# A nanobody on the helices of Mini-ribonuclease 3

A phenylalanine offers its aromatic ring from one helix of Mini-ribonuclease 3, a Bacillota protein, on a face otherwise rich in charged side chains. Here a script mutates a nanobody aimed at that face, always building on the best design so far. All structures and outcomes are computed, and no experiment supports them.

Target sequence: MQKQEVLKIHPVTLAFVGDAVYSLYVREKLVKAGEDKPGVYQKAASAAVSARGQNELLKKIEPLFTEEEAEIFRRARNSRKNSKAKNATAAEYNRSTGVEAVVGYLYLTENFPRIEEILSFADISPEKTREEIAKIKEFKP

Starting nanobody, numbered sequentially along the chain: QVQLQESGGGLVQAGGSLRLSCAASGSISDFKRVGWYRQAPGKQREFVAISTAGDTNYAGSVKGRFTISRDNAKNTVYLQMNSLEPEDTAVYYCNVLLKNKEYWGQGTQVTVSA

The two are predicted to dock like this:
């Protein structure tokens, strides 16, 4: 799509697209890292695409946004004031919407190399996921 | 405004090495990101190596073979390319991010023959 068309799209709708693109990138990277059980892939993907997982990435990439990406991020972050995930703060959820809107914008403008660049900062490995699973099993509420 | 000039490209046999240089008109210590990107014929431009204040990151295809570095005194960014493969053939671009604006160089051709 043309840049001018995409900039007219509501930021939450950009995040709708970006959510799928982000998830696809994560899943592809997990499969390429090696063979694992389907349950490990599913848990690793869920952790990486969660609001908390996306906020960890955002700590590294937010300073690296271009002026245009920063504006898209801000608009999307500010557009969902009453949305709340039970396992994340409202701030974390709104920031994750922001990063997904940037990814959605880049996808719809066909800037796939920039998506690859941004998402290359994500720590997506089966080893880290197995460590997280082990921590959950140790916790006995 | 930042001006960038790449140099050091050329023709090299597979397995060989090259070092690319990118001279900047501004102080490179002020850049949030410095990086190398490449574009092969008929393909989109892709990142190769990125250096930030806290991280250095490489494309999977070049990791372990390429090294990005900086010389702040000379305002120059380098890309050391070892174990070159024909698939590394591309125009290589230097890029910097200053105050949320990207600046690109003109590019330098790298050709790796079998």

That phenylalanine is the target's Phe121, and the nanobody's CDR2 loop lies against it. CDR1 faces the target's Arg114 and Glu117, while CDR3 follows its stretch from Leu64 to Glu67.

## CDR1 and CDR2 against the helices

What does R33Y/N57M, in CDR1 and CDR2, do to the starting design?

Result: Predicted binding is much stronger, making this the best design so far. Arg33 formed a salt bridge with the target's Glu117 but sat near its like-charged Arg114. Tyr33 instead hydrogen-bonds to Arg114 and packs against it and the target's Leu64, plausibly replacing repulsion with a snug fit. Met57 trades a hydrogen bond to the target's Ser120 for packing, and still touches Phe121.

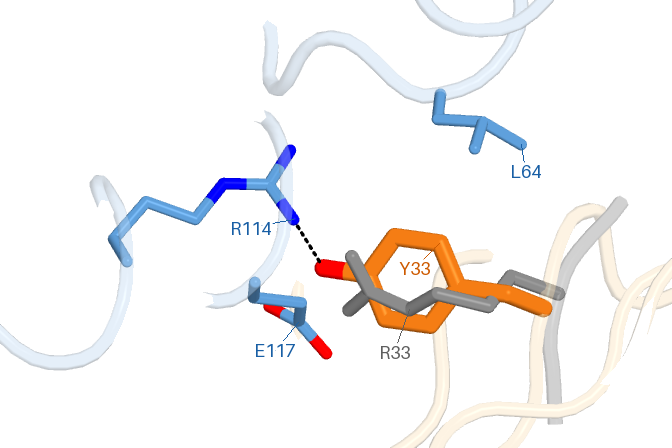
R33Y beside Leu64, Arg114 and Glu117, with the old side chain gray, the new one orange and target residues blue. Throughout, dashed lines are the polar contacts of just the one model drawn; some don't hold up in repeat predictions, and the text doesn't count them.

## The CDR2 edge and the CDR3 loop

How does D55L/N100R fare?

Result: Predicted affinity decreases sharply. Asp55 had a salt bridge with the target's Lys60, whereas Leu55 only packs against it and Phe121. Arg100 repeats the contacts of Asn100, so suspicion falls on the greasy leucine beside a charge.

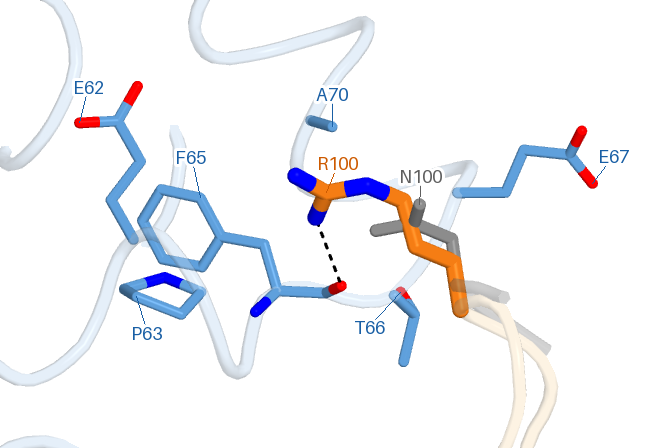
N100R with the target's Glu62, Phe65, Thr66 and Glu67.

What about D55L/L98Y/N100R?

Result: This is a far poorer predicted binder. The nanobody's Leu98 had no steady contact to lose, and the variant cannot be placed reliably, so tyrosine's role is unknown.

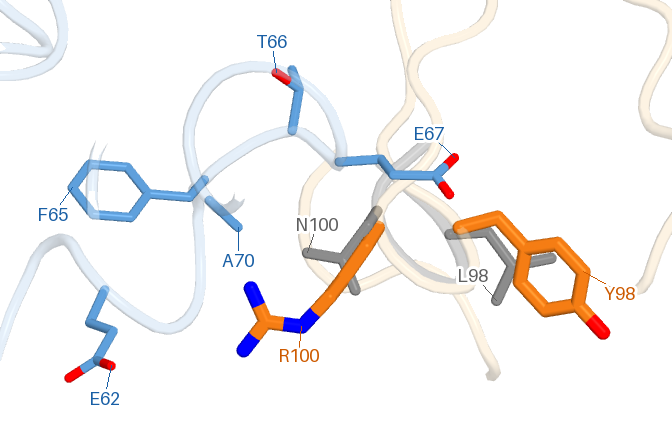
N100R and L98Y near the target's Phe65, Thr66 and Glu67.

How does K32Q/N100R/E102Q, spanning CDR1 and CDR3, compare?

Result: Predicted affinity increases, and all three mutations carry forward. Like Asn100, Arg100 hydrogen-bonds to the target's backbone at Phe65 and Glu67, but it now also reaches the Glu62 backbone and packs on Ala70. Arginine's length and hydrogen-bond donors suit such backbone oxygens. Position 32 still just grazes the target's Pro63 and Leu64, and 102 still rests on its Thr66. The credit cannot be divided.

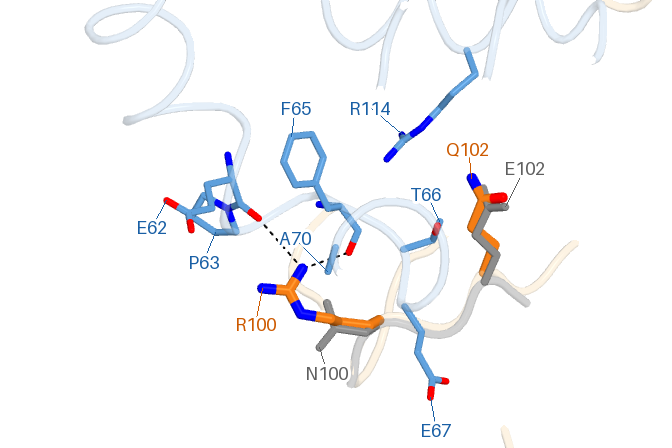
N100R and E102Q with the target's Glu62, Phe65, Thr66, Glu67 and Ala70.

## Around the target's Leu64 and Phe121

What happens with Y33M/L97E?

Result: The calculation strongly disfavors it and finds no dependable pose. Methionine lacks the ring and hydroxyl of Tyr33, while glutamate puts a charge where CDR3's Leu97 packed against the target's Leu64 and Thr66. Either could be costly.

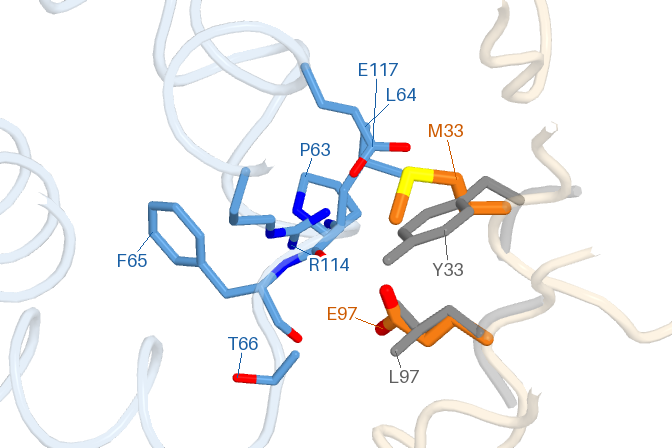
Y33M and L97E, overlaid on the earlier design's pose, near the target's Leu64, Thr66 and Arg114.

Does D55G/M57N change anything?

Result: Predicted binding is about the same, and the best design so far stays. Gly55 gives up the target's Lys60 and Phe121, while Asn57 packs on Ser120 and Phe121 as methionine did. The salt bridge therefore looks dispensable, so its loss alone probably does not explain the Leu55 variants. Tyr33 also becomes the likelier source of the first gain.

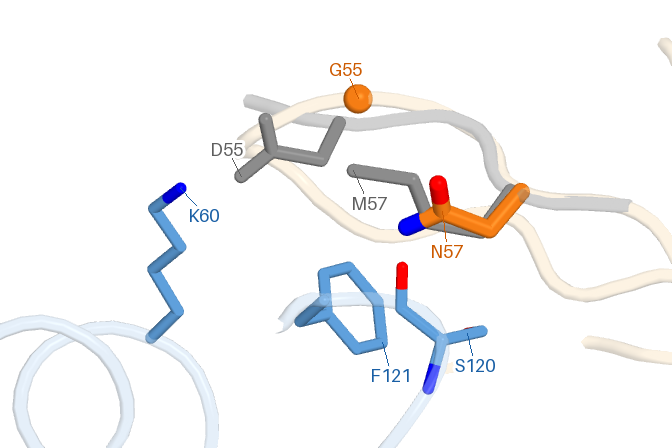
M57N and D55G with the target's Lys60, Ser120 and Phe121.

Where does I50F/R100Y/Q102M land?

Result: Predicted binding is much weaker, with no trustworthy placement. CDR2's Ile50 sat against the target's Glu117 and Phe121, where a ring may be too bulky. The variant also removes the Arg100 side chain that reached the target's backbone, so the cause is unclear.

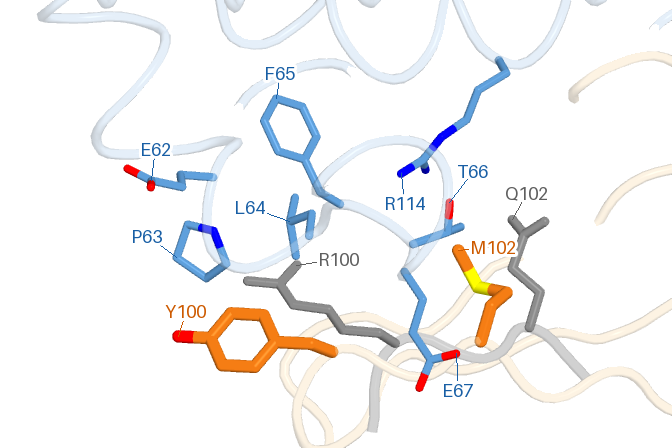
R100Y and Q102M near the target's Glu62, Phe65, Thr66 and Glu67.

And I50F/M57N/N95H?

Result: The predicted effect is strongly negative. Phe50 adds contact with the target's Leu64, but the nanobody's Thr52 loses Phe121, suggesting crowding. Asn57 packs as methionine did, and CDR3's His95, like Asn95, only brushes the target's Glu117.

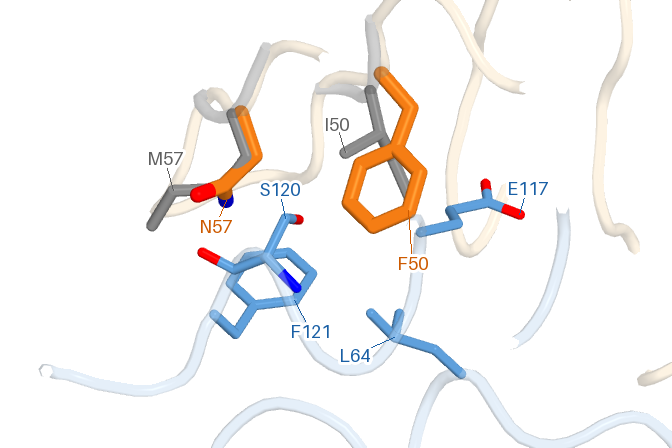
I50F and M57N with the target's Leu64, Glu117, Ser120 and Phe121.

What comes of I50F/D55E/R100K?

Result: Predicted affinity falls steeply. Phe50 again reaches the target's Leu64 while the nanobody's Thr52 loses Phe121. Glu55 preserves the salt bridge to the target's Lys60. Lys100 loses the hydrogen bonds to the target's Glu62 and Phe65 and approaches its positive Arg74, so charge alone seems not to reproduce arginine's role.

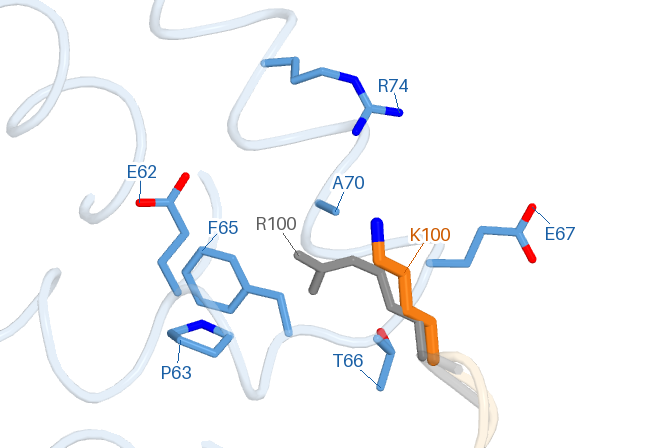
R100K with the target's Glu62, Phe65, Glu67 and Arg74.

## The flanks at the target's Ser120 and Thr66

How do the threonines of M57T/Q102T perform?

Result: The variant is a poorer predicted binder. Thr57 keeps methionine's packing partners and adds a hydrogen bond to the target's Ser120. However, the shorter Thr102 hardly reaches the target's Thr66, and the nanobody's Tyr33 stops packing on Arg114. Those losses may outweigh the new bond.

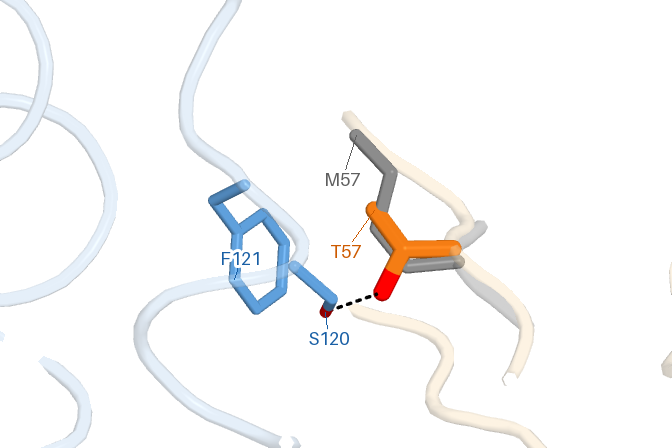
M57T with the target's Ser120 and Phe121.

## Between the target's Leu64 and Arg114

What follows from Y33R/I50T/L97P?

Result: Predicted binding weakens greatly, and the pose is uncertain. Arginine returns a positive charge to the vicinity of the target's Arg114, threonine offers Phe121 less hydrophobic surface, and proline may bend CDR3 where Leu97 met the target's Leu64.

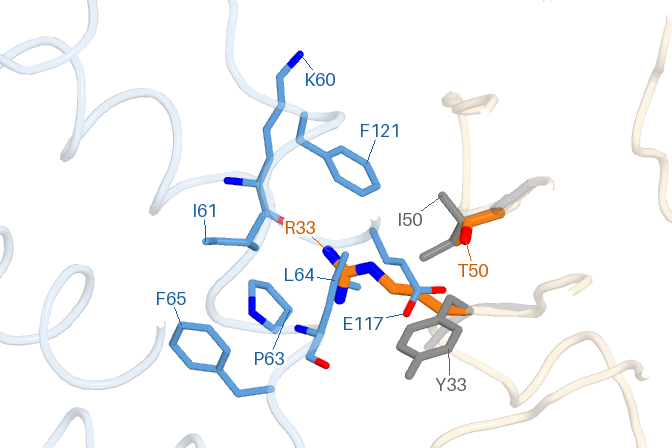
Y33R and I50T, overlaid on the earlier design's pose, near the target's Leu64, Glu117 and Phe121.

What is the effect of Y33L/R100H?

Result: It is heavily disfavored by the calculation. Leu33 leaves the target's Leu64 and Arg114 for Glu117 and Phe121. His100 keeps the hydrogen bond to the target's Phe65, but loses those to Glu62 and Glu67 and the packing on Ala70. Contacts also slip at the nanobody's Phe47, Met57 and Leu97, hinting at a wider shift.

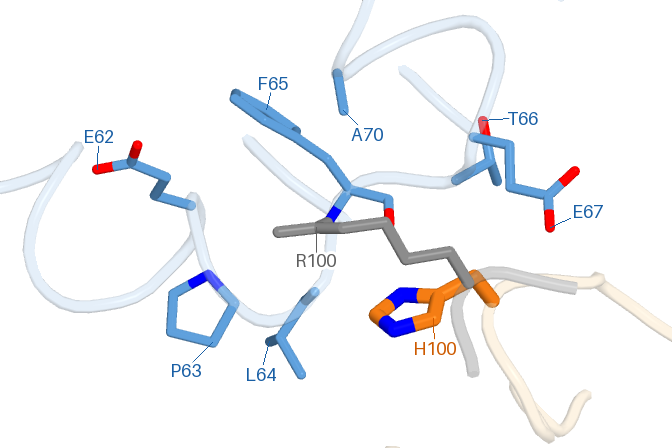
R100H with the target's Glu62, Phe65, Glu67 and Ala70.

How about Y33V/N95Q/L97F?

Result: The predicted effect is large and negative, and no convincing pose emerges. Valine is probably too short to span the target's Leu64 and Arg114, and phenylalanine may overfill Leu97's space. Asn95 had little contact to lose.

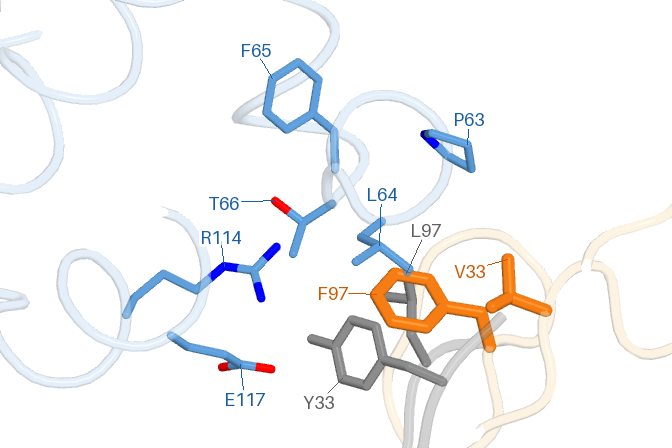
L97F and Y33V near the target's Leu64, Thr66 and Arg114.

What does Y33L/D55I/M57T bring?

Result: It yields a much poorer predicted binder. Leu33 touches the target's Leu64 but loses Arg114, and the nanobody's Leu97 loses Thr66. Ile55 replaces the salt bridge to the target's Lys60 with packing. Thr57 hydrogen-bonds to both the side chain and backbone of the target's Ser120, apparently without compensating.

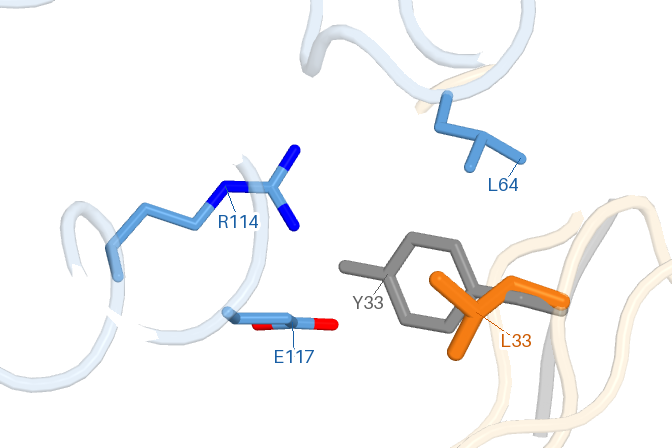
Y33L with the target's Leu64, Arg114 and Glu117.

## The rim and its neighbors

How is D55V/M57Y received?

Result: Predicted affinity decreases. Val55 makes no lasting contact with the target's Lys60 or Phe121. Tyr57 keeps methionine's partners, while the framework's Phe47 loses the target's Ser120. Since Gly55 also lacked contacts, added bulk may be the problem.

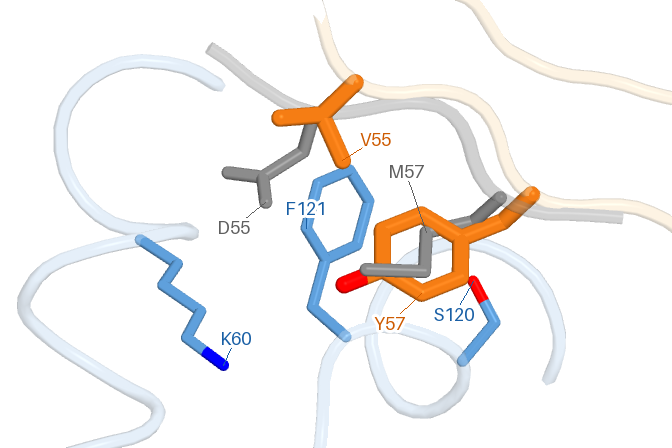
M57Y and D55V with the target's Lys60, Ser120 and Phe121.

What does R100V/Q102R do in CDR3?

Result: Predicted binding is far weaker, and the nanobody has no well-defined position. Valine's side chain cannot hydrogen-bond to the target's Glu62 and Phe65 as Arg100 did, a plausible cause, though Arg102 also replaces the glutamine that rested on the target's Thr66.

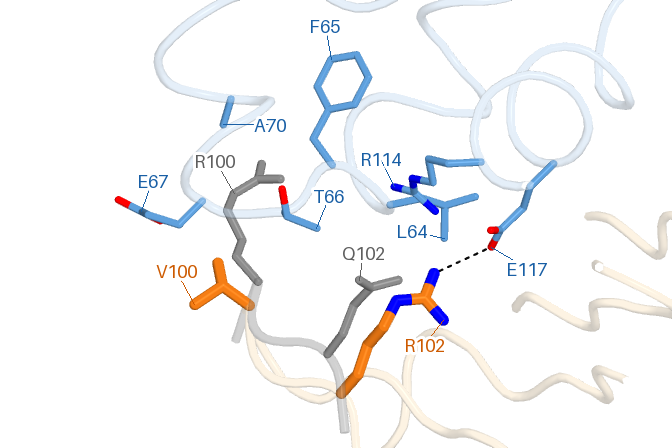
R100V and Q102R near the target's Phe65, Thr66, Glu67 and Glu117.

And M57A/Q102R?

Result: Predicted affinity is essentially unchanged, so neither mutation is kept. Even Ala57 packs on the target's Ser120 and Phe121. Arg102 leaves the target's Thr66 for a salt bridge with Glu117, near the like-charged Arg114, and the nanobody's Tyr33 loses its packing on Arg114. These changes may cancel, and they point toward Val100 as the previous variant's weakness.

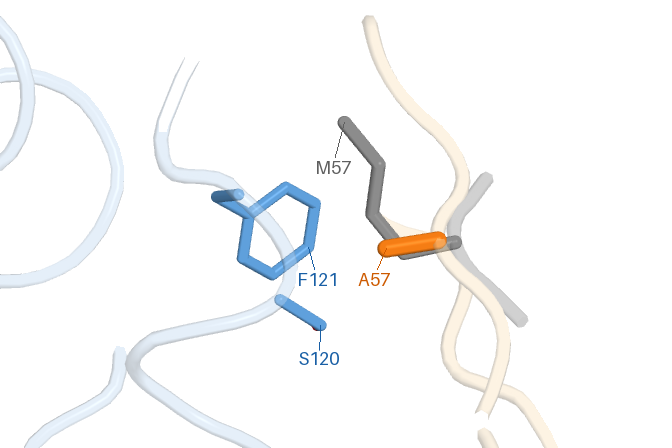
M57A with the target's Ser120 and Phe121.

How does Y33R/M57G turn out?

Result: The calculation disfavors it. Arg33 packs on the target's Leu64 and regains the Glu117 salt bridge, but trades tyrosine's hydrogen bond to Arg114 for likely repulsion. Gly57 scarcely touches the target's Ser120 and Phe121. The framework's Phe47 gains the target's Pro113, apparently too little to offset this.

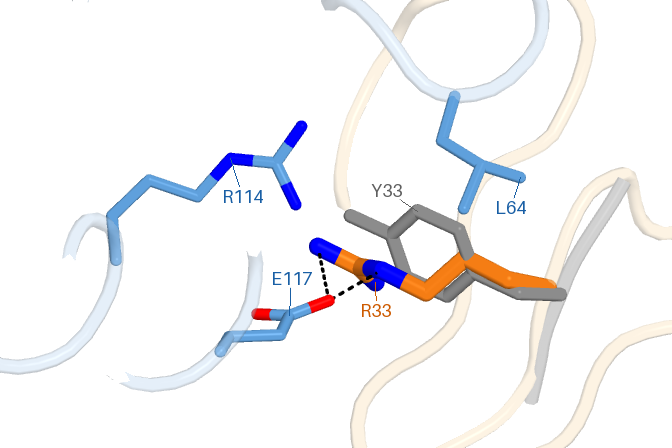
Y33R with the target's Leu64, Arg114 and Glu117.

## What this surface wants

The best design overall is K32Q/R33Y/N57M/N100R/E102Q, with a confidently modelled interface and much stronger predicted binding than the start.

Final nanobody: QVQLQESGGGLVQAGGSLRLSCAASGSISDFQYVGWYRQAPGKQREFVAISTAGDTMYAGSVKGRFTISRDNAKNTVYLQMNSLEPEDTAVYYCNVLLKRKQYWGQGTQVTVSA

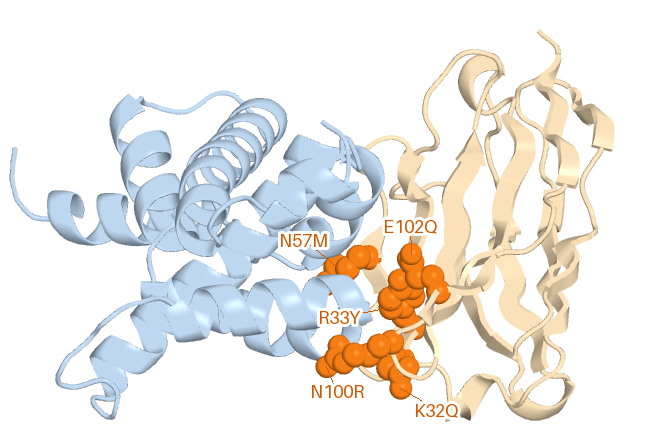
The final complex, with the target pale blue, the nanobody pale orange and side chains that differ from the start as orange spheres.

The predictions favor tyrosine at nanobody position 33, spanning the target's Leu64 and Arg114, and arginine at 100, reaching the target's backbone at Glu62 and Phe65. They also favor keeping the medium-sized hydrophobic Ile50 against the target's Phe121 and Leu97 against its Leu64. Every variant replacing any of these four fared worse, though always alongside other mutations. The framework's Tyr37, Gln44 and Phe47 support the interface along the target's Glu110 to Ser120 and were never varied.

The edges look more forgiving. Position 55 accepts aspartate or glycine, 57 accepts methionine, asparagine or alanine, and 102 accepts glutamine or arginine, at least in the combinations tried. The predictions argue against a positive charge at 33, an aromatic ring at 50 and branched hydrophobic side chains at 55.